Mutational analysis of a minibinder against a bacterial NADP-binding domain

Target, a bacterial 6-phosphogluconate dehydrogenase NADP-binding domain-containing protein: MKLGMIGLGRMGGNMAERLISGGHQIVAYDSDDSAVAALAKKGASAAQSLSDVISQLDAPRTVWVMVPAGEITENTLNDLIEILDAGDTLIDGGNSNYKQSIRRAEVHIKMV

Starting 63-residue minibinder: KVLEIPRFLVPDDKALLELVDSIVDALEEGKLDKVRRILRAAHKRAEENGPSSFTLHLIRIKN

Modelled complex:
């Protein structure tokens, strides 16, 4: 399938490479242009923004987020929820240590 | 509005890489219940093995 990968650090990059090797198509975005370029050399489609990721995907979309935990994750998820359409799927893959995952869960105790 | 699925622990980065293919295959088939089952099994194993884990949170968009 074709899906978006947001955040191309160690895990996001490794996951994208693994999925490309398995015959999937990855639309890759990271604020670090060199990370995007590296993934594009390995077969990913480069995106220039979150909106560009969405423009390259057909509904129903799947977008996997592998960015640093905390405020960056929150901002990224909120932006994507406003852009994505009904039936789309967003995966937040807390690519953070155990303590950061607990702190984030505590902040969201009463939400939803 | 969104449909939130509970957070799932994944034991470590190797486990996440091994699961990614299965999760994406299930999503391609439109089988969100299968994704939940995959993640629930990994979560149970992470609880048995201790606190070294990633967290996954699956969100379906609804309007």
């Amino acid at each position: 399938m074709k899906l978006g990968m947001i955040g191309l650090g160690r895990m996001g990059g490794n996951m994208a490479e693994r999925l490309i090797s398995g015959g999937h198509q990855i639309v890759a975005y990271d604020s670090d242009d060199s990370a995007v370029a590296a993934l594009a050399k390995k077969g990913a489609s480069a995106a220039q923004s979150l909106s560009d990721v969405i423009s390259q995907l057909d509904a129903p979309r799947t977008v996997w987020v592998m960015v640093p935990a905390g405020e960056i994750t929150e901002n990224t998820l909120n932006d994507l929820i406003e852009i994505l359409d009904a039936g789309d799927t967003l995966i937040d893959g807390g690519n953070s240590n155990y303590k950061q995952s607990i702190r984030r869960a505590e902040v969201h105790i009463k939400m939803v | 509005k969104v449909l939130e699925i509970p957070r799932f622990l994944v034991p470590d980065d190797k486990a996440l890489l091994e699961l990614v293919d299965s999760i994406v295959d299930a999503l391609e088939e439109g089988k969100l219940d299968k994704v939940r089952r995959i993640l629930r099994a990994a979560h149970k194993r992470a609880e048995e093995n201790g606190p070294s884990s990633f967290t996954l949170h699956l969100i379906r968009i609804k309007n």

The binder's first helix lies against a largely hydrophobic target surface that includes Met11, Met15, Leu19 and Trp64, with Arg18 alongside. Its second strand pairs with the target backbone from Gly87 to Gly94, and its first strand lies near target Ile81. All structures and effects on binding are computed, not measured. Each mutant is compared with the parent, the best design up to that point.

The first mutant combines V24D, D25H and L56R. Helix residue Val24 packs against target Met1, Leu3, Leu19 and His24, Asp25 grazes that histidine, and strand residue Leu56 rests on target Trp64. With these mutations in place, predicted binding falls sharply, and no reliable complex emerges. Placing charges at two hydrophobic contacts is a likely cause, although the individual effects cannot be separated.

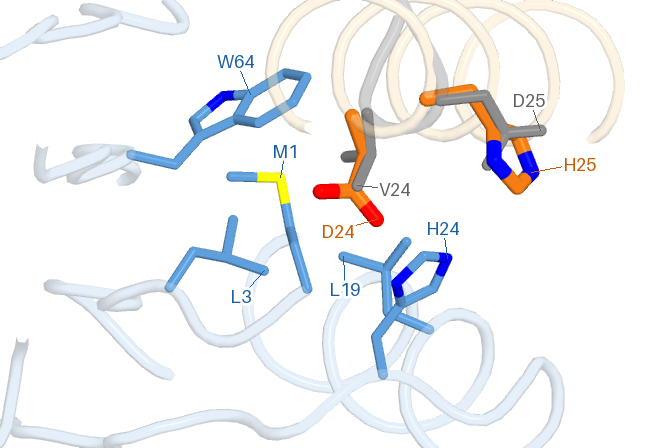
V24D and D25H laid onto the parent's pose near target Met1, Leu3, Leu19 and His24, with old side chains gray, new ones orange and target residues blue. Throughout, dashed lines are the polar contacts of just the one model drawn; the description keeps to bonds found in a majority of the models.

I5V shortens a first-strand side chain that has no steady target contact. Modelled against the target, this mutant shows essentially no change in affinity. Val5 packs on target Ile109, while binder Arg60 loses its contacts with target Gly87 and Thr89. The gains and losses may offset each other.

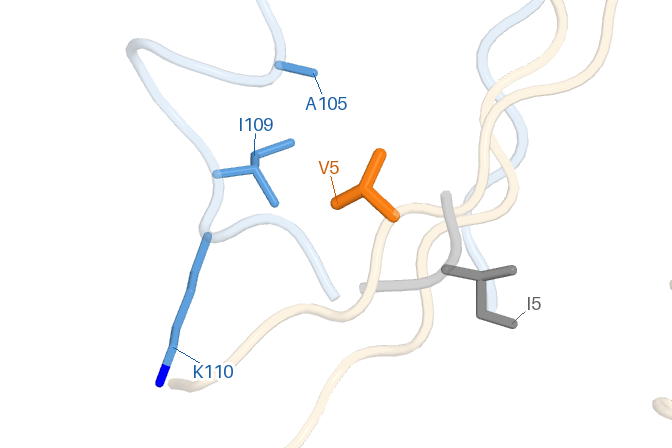
I5V beside target Ala105, Ile109 and Lys110.

E28D shortens a helix residue that packs on target Met1 and hydrogen-bonds to its backbone. Put simply, the binder is predicted to hold on about as tightly as before. Asp28 keeps the packing without the hydrogen bond, suggesting that this bond contributes little.

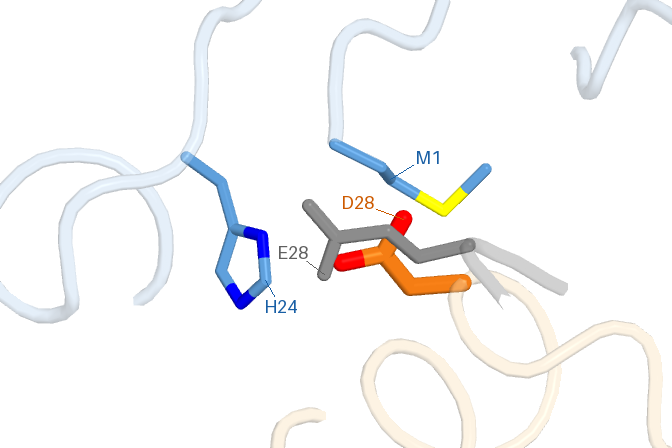
E28D beside target Met1 and His24.

The next mutant joins E28D to D21E and L56I. Besides the Glu28 contact with target Met1, these affect the Asp21 salt bridge to target Arg18 and the Leu56 packing on target Trp64. The predicted consequence for complex formation is a gain, and this mutant becomes the parent, carrying all three mutations forward. Glu21 only brushes target Arg18, Leu19 and Gly22, Ile56 lightly touches target Trp64 and Ile91 to Gly93, and Asp28 hydrogen-bonds to the Met1 backbone. Isoleucine's preference for strands may help, but the contacts do not explain the gain, and no single mutation can be credited.

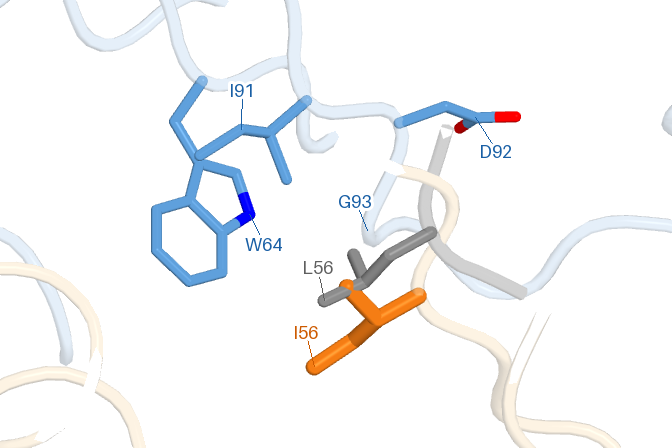
L56I beside target Trp64, Ile91, Asp92 and Gly93.

D28I replaces the carboxylate that hydrogen-bonds to target Met1 with a hydrophobic group. With D28I in place, predicted binding stays about level. Ile28 still packs on Met1 but cannot form the bond, which again appears dispensable.

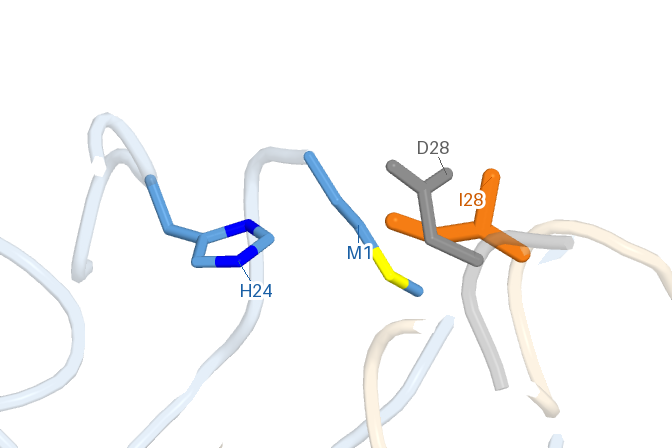
D28I beside target Met1 and His24.

L17Q, E18A and E21D all lie in the first helix. Leu17 packs on target Asn14, Met15 and Arg18, while Glu18 and Glu21 touch that arginine only lightly. This mutant shows a loss in computed affinity. Gln17 hydrogen-bonds to the backbone of target Met11, Ala18 has no steady contact, and Asp21 restores the salt bridge to Arg18. The added polar bonds may not repay the loss of leucine's hydrophobic surface against Met15, though the other mutations could contribute.

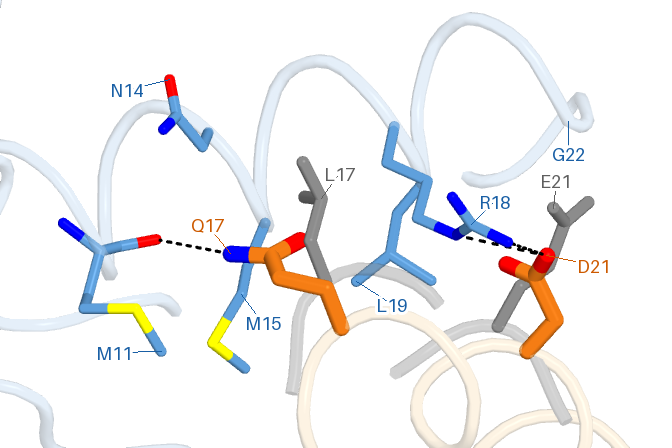
L17Q and E21D beside target Met11, Asn14, Met15 and Arg18.

R7P alters a first-strand arginine that, in the current parent, packs on target Tyr98, Ser101 and Ile102 and hydrogen-bonds to Ser101. The binder is expected to stick about as well as before. Pro7 retains only the Ile102 contact, and binder Glu4 gains a hydrogen bond to target His108. The arginine's bonds therefore seem replaceable.

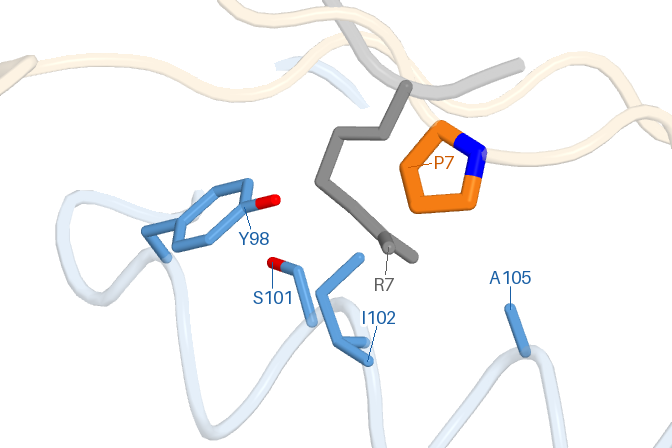
R7P beside target Tyr98, Ser101, Ile102 and Ala105.

L58P, K62L and N63H change the second strand, where Leu58 packs on target Thr89 and Ile91, and Lys62 and Asn63 skim target Ala86. The modelled effect on complex formation is a large loss. The binder adopts a different pose: Pro58 hardly reaches target Asp92, His63 grazes target Gly87 to Thr89, and Leu62 packs on target Ile81 and Leu90. Leu62 also pairs with the Leu90 backbone, as binder Ile59 does in the parent. Proline lacks an amide hydrogen and distorts strands, so it plausibly drives this slip in register, but it is not tested alone.

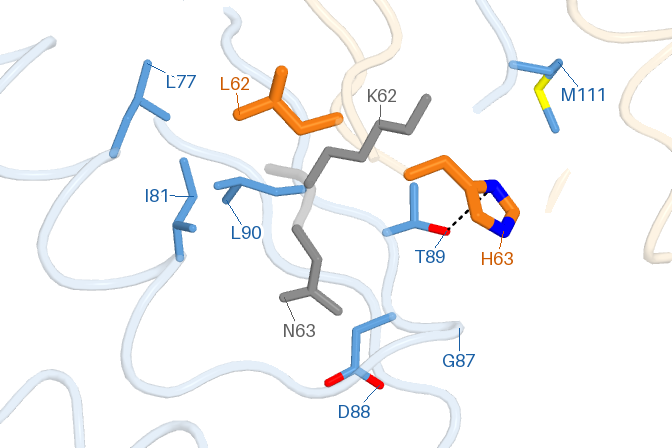
K62L and N63H, with the parent laid onto the new pose, near target Ile81, Asp88, Thr89 and Leu90.

I59Q changes the strand residue whose backbone pairs with target Leu90. With I59Q in place, predicted binding drops steeply, and the binder finds no dependable pose. Glutamine can make the same backbone bonds, so the side chain is implicated. A branched hydrophobic residue probably both steadies the strand and suits the neighboring Leu90 better than a polar amide does.

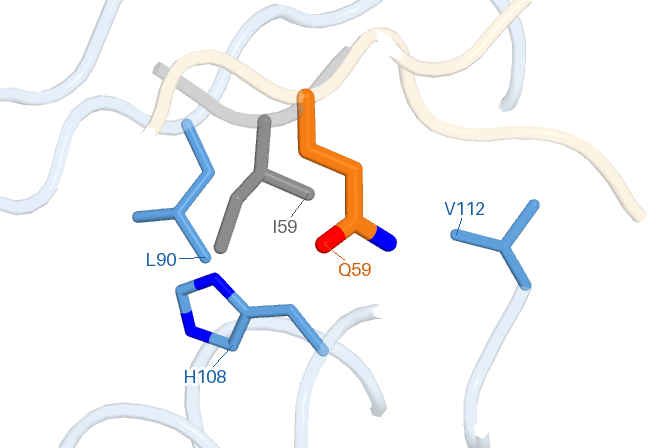
I59Q beside target Leu90, His108 and Val112.

D25K, D28S and I61Q come next. Asp25 hydrogen-bonds to target His24 and Asp28 to target Met1, while Ile61 packs on target Leu84, Asp85, Ala86 and Asp88 and pairs with the backbone of Gly87 and Asp88. Computed affinity is far lower, with no credible docking arrangement. Since position 28 tolerates losing its hydrogen bond, the charge reversal at 25 and the polar residue at 61 are the likelier causes.

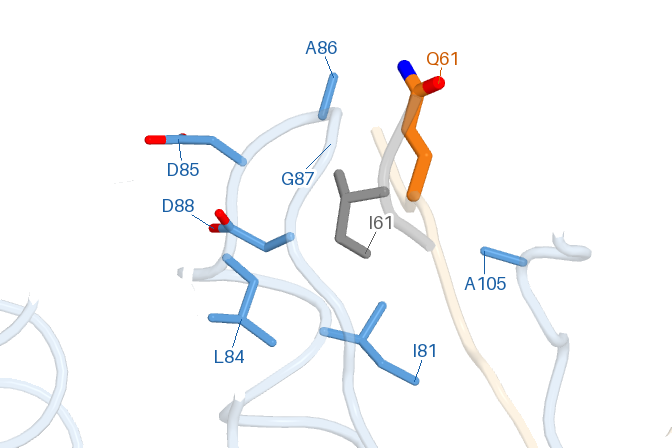
I61Q beside target Ile81, Leu84, Asp85, Ala86 and Asp88.

V24H alters the valine enclosed by target Met1, Leu3, Leu19, His24 and Trp64. In short, the binder is predicted to hold far less tightly, and it has no well-defined pose. A larger, polar ring probably fits poorly in this mostly hydrophobic pocket, consistent with the earlier mutant carrying aspartate here.

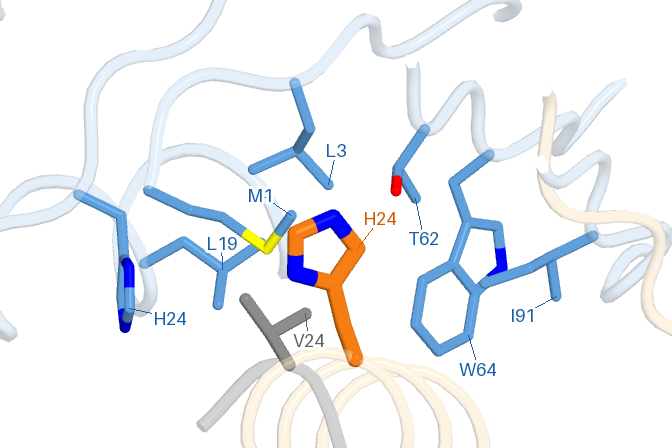
V24H laid onto the parent's pose among target Met1, Leu3, Leu19, His24 and Trp64.

L16R, I23E and L27I lie along one helix face. Leu16 packs on target Met11, Met15 and Met66, Ile23 rests on target Trp64, and Leu27 brushes target Met1, Thr62 and Ile91. The predicted consequence is a large loss of binding, leaving no trustworthy model of the complex. Burying two charges against methionines and tryptophan probably costs more than the conservative change at 27.

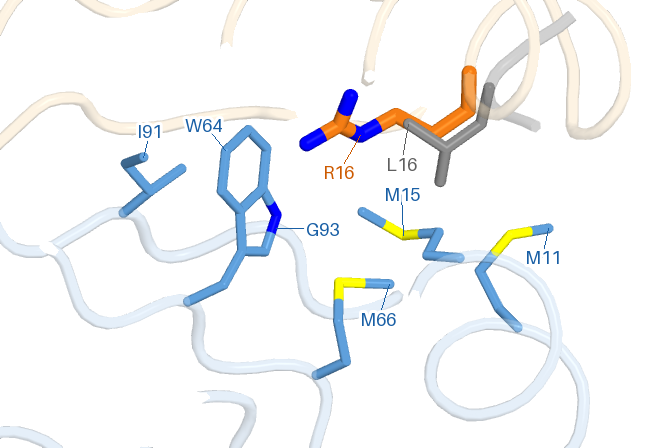
L16R beside target Met11, Met15, Trp64 and Met66.

E21A, D25A and R60W remove three charged side chains. Glu21 lightly touches target Arg18, Leu19 and Gly22, Asp25 hydrogen-bonds to target His24, and Arg60 packs on target Gly87 and hydrogen-bonds to Thr89. With these in place, predicted binding falls. Ala21 still grazes Arg18 and Leu19, Ala25 loses steady contact, and Trp60 only skims target Asp88 and Thr89. Polar bonds appear to be surrendered without useful packing in return.

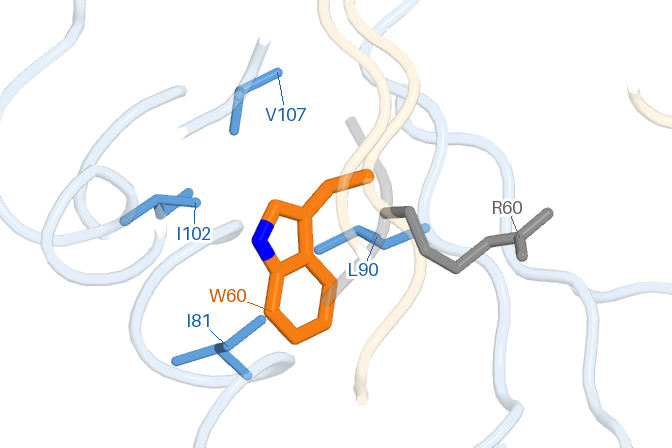
R60W, with the parent laid onto the new pose, and target Ile81, Leu90, Ile102 and Val107.

Another mutant pairs E21A with L16M and I61Y. Glu21 sits by target Arg18, Leu16 contacts target Met11, Met15 and Met66, and Ile61 lies against the target segment from Leu84 to Asp88. Modelled affinity decreases. Ala21 packs on Arg18, but of the three methionines Met16 retains only Met11. Tyr61 keeps the backbone pairing while losing its packing on Ala86 and Asp88. The reduced packing suggests that shape matters as well as hydrophobicity.

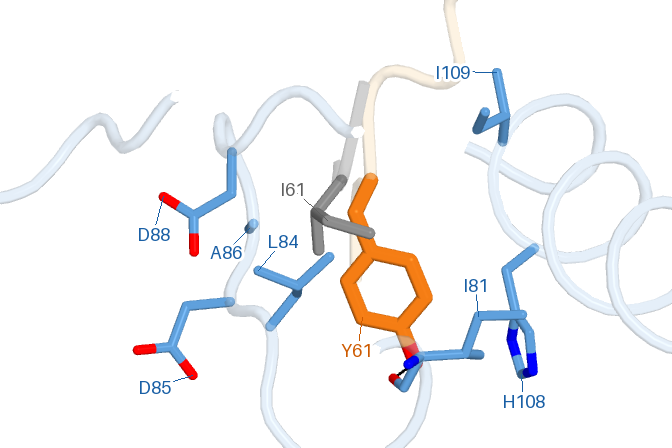
I61Y beside target Leu84, Asp85, Ala86 and Asp88.

K1T, V20I and D28F are introduced together. Lys1 packs on target Ile109, Val20 sits against target Met15, Leu19 and Trp64, and Asp28 bonds to target Met1. The binder is expected to stick much more weakly, and no convincing pose is found. Extra bulk at the enclosed position 20 might push the helix away, but the aromatic ring at 28 or the loss of Lys1 could also be responsible.

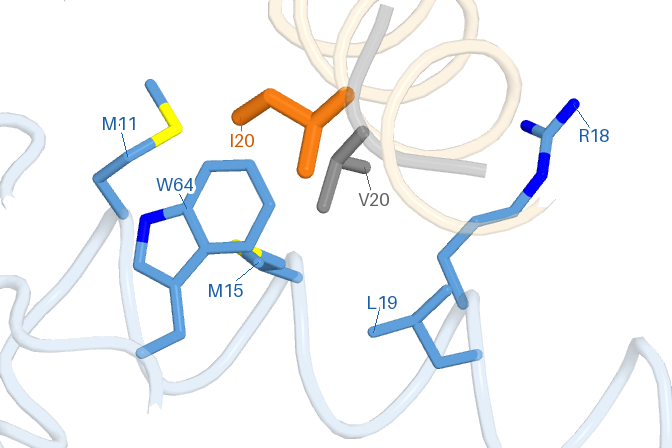
V20I beside target Met15, Arg18, Leu19 and Trp64.

R7N, D28S and F54L affect Arg7, which contacts target Tyr98, Ser101 and Ile102; Asp28, which bonds to target Met1; and Phe54, which grazes target Asn95. The computed effect on complex formation is a loss, accompanied by a shifted pose. Asn7 has no steady contact, Ser28 only packs on Met1, and Leu54 brushes target Gly93. Positions 7 and 28 each tolerate other substitutions, so F54L or the combination may be at fault.

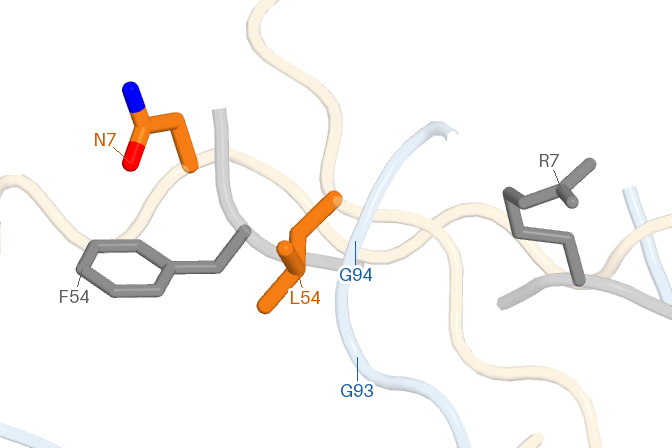
R7N and F54L, with the parent laid onto the new pose, and target Gly93 and Gly94.

P6D replaces a first-strand proline that has no steady target contact. With P6D in place, predicted binding rises sharply, and the mutant becomes the parent. Asp6 makes no steady contact either, but binder Lys1 now packs on target Ile81 and hydrogen-bonds to the backbone of Ile81 and Glu82, while a few packing contacts elsewhere are lost. The effect seems indirect: removing proline's backbone constraint may let the first strand settle more favorably.

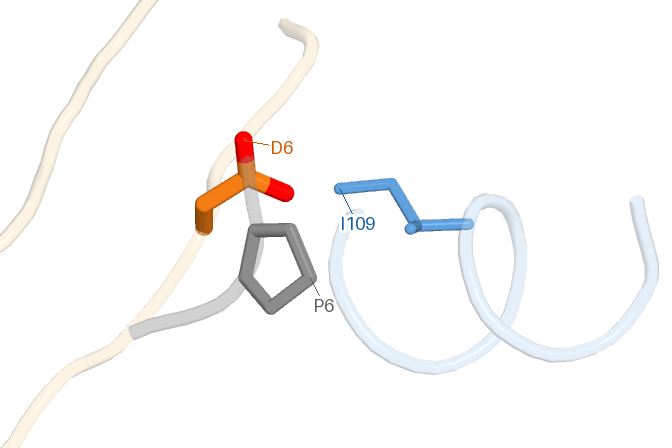
P6D shown with target Ile109.

The best design carries P6D, D21E, E28D and L56I. It has a confidently modelled interface and is predicted to bind far better than the starting design.

Final sequence: KVLEIDRFLVPDDKALLELVESIVDALDEGKLDKVRRILRAAHKRAEENGPSSFTIHLIRIKN

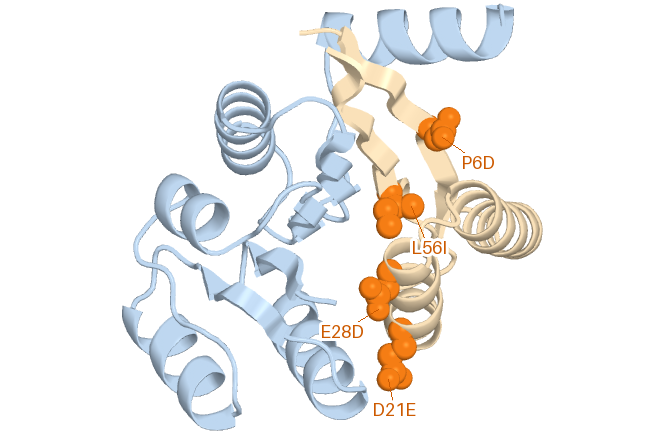
The final complex, with the target pale blue, the binder pale orange and the side chains of P6D, D21E, E28D and L56I as orange spheres.

Against this target, the predictions favor a hydrophobic helix face, with binder Leu16, Leu17, Val20, Ile23 and Val24 covering target Met11, Met15, Leu19 and Trp64. They also favor an unbroken strand pairing with target Gly87 to Asp92, bearing branched hydrophobic residues at binder positions 56, 58, 59 and 61. Single mutations support a small nonpolar residue at 24, isoleucine over glutamine at 59, and aspartate over proline at 6. Evidence for the other core positions comes from combined mutations, as does that for keeping Glu21, Asp25 and Arg60 near target Arg18, His24 and Thr89, respectively. Binder positions 5, 7 and 28 accept some variation. The models argue against charged or polar residues in the hydrophobic contacts, added bulk in enclosed sites, and proline within the pairing strand.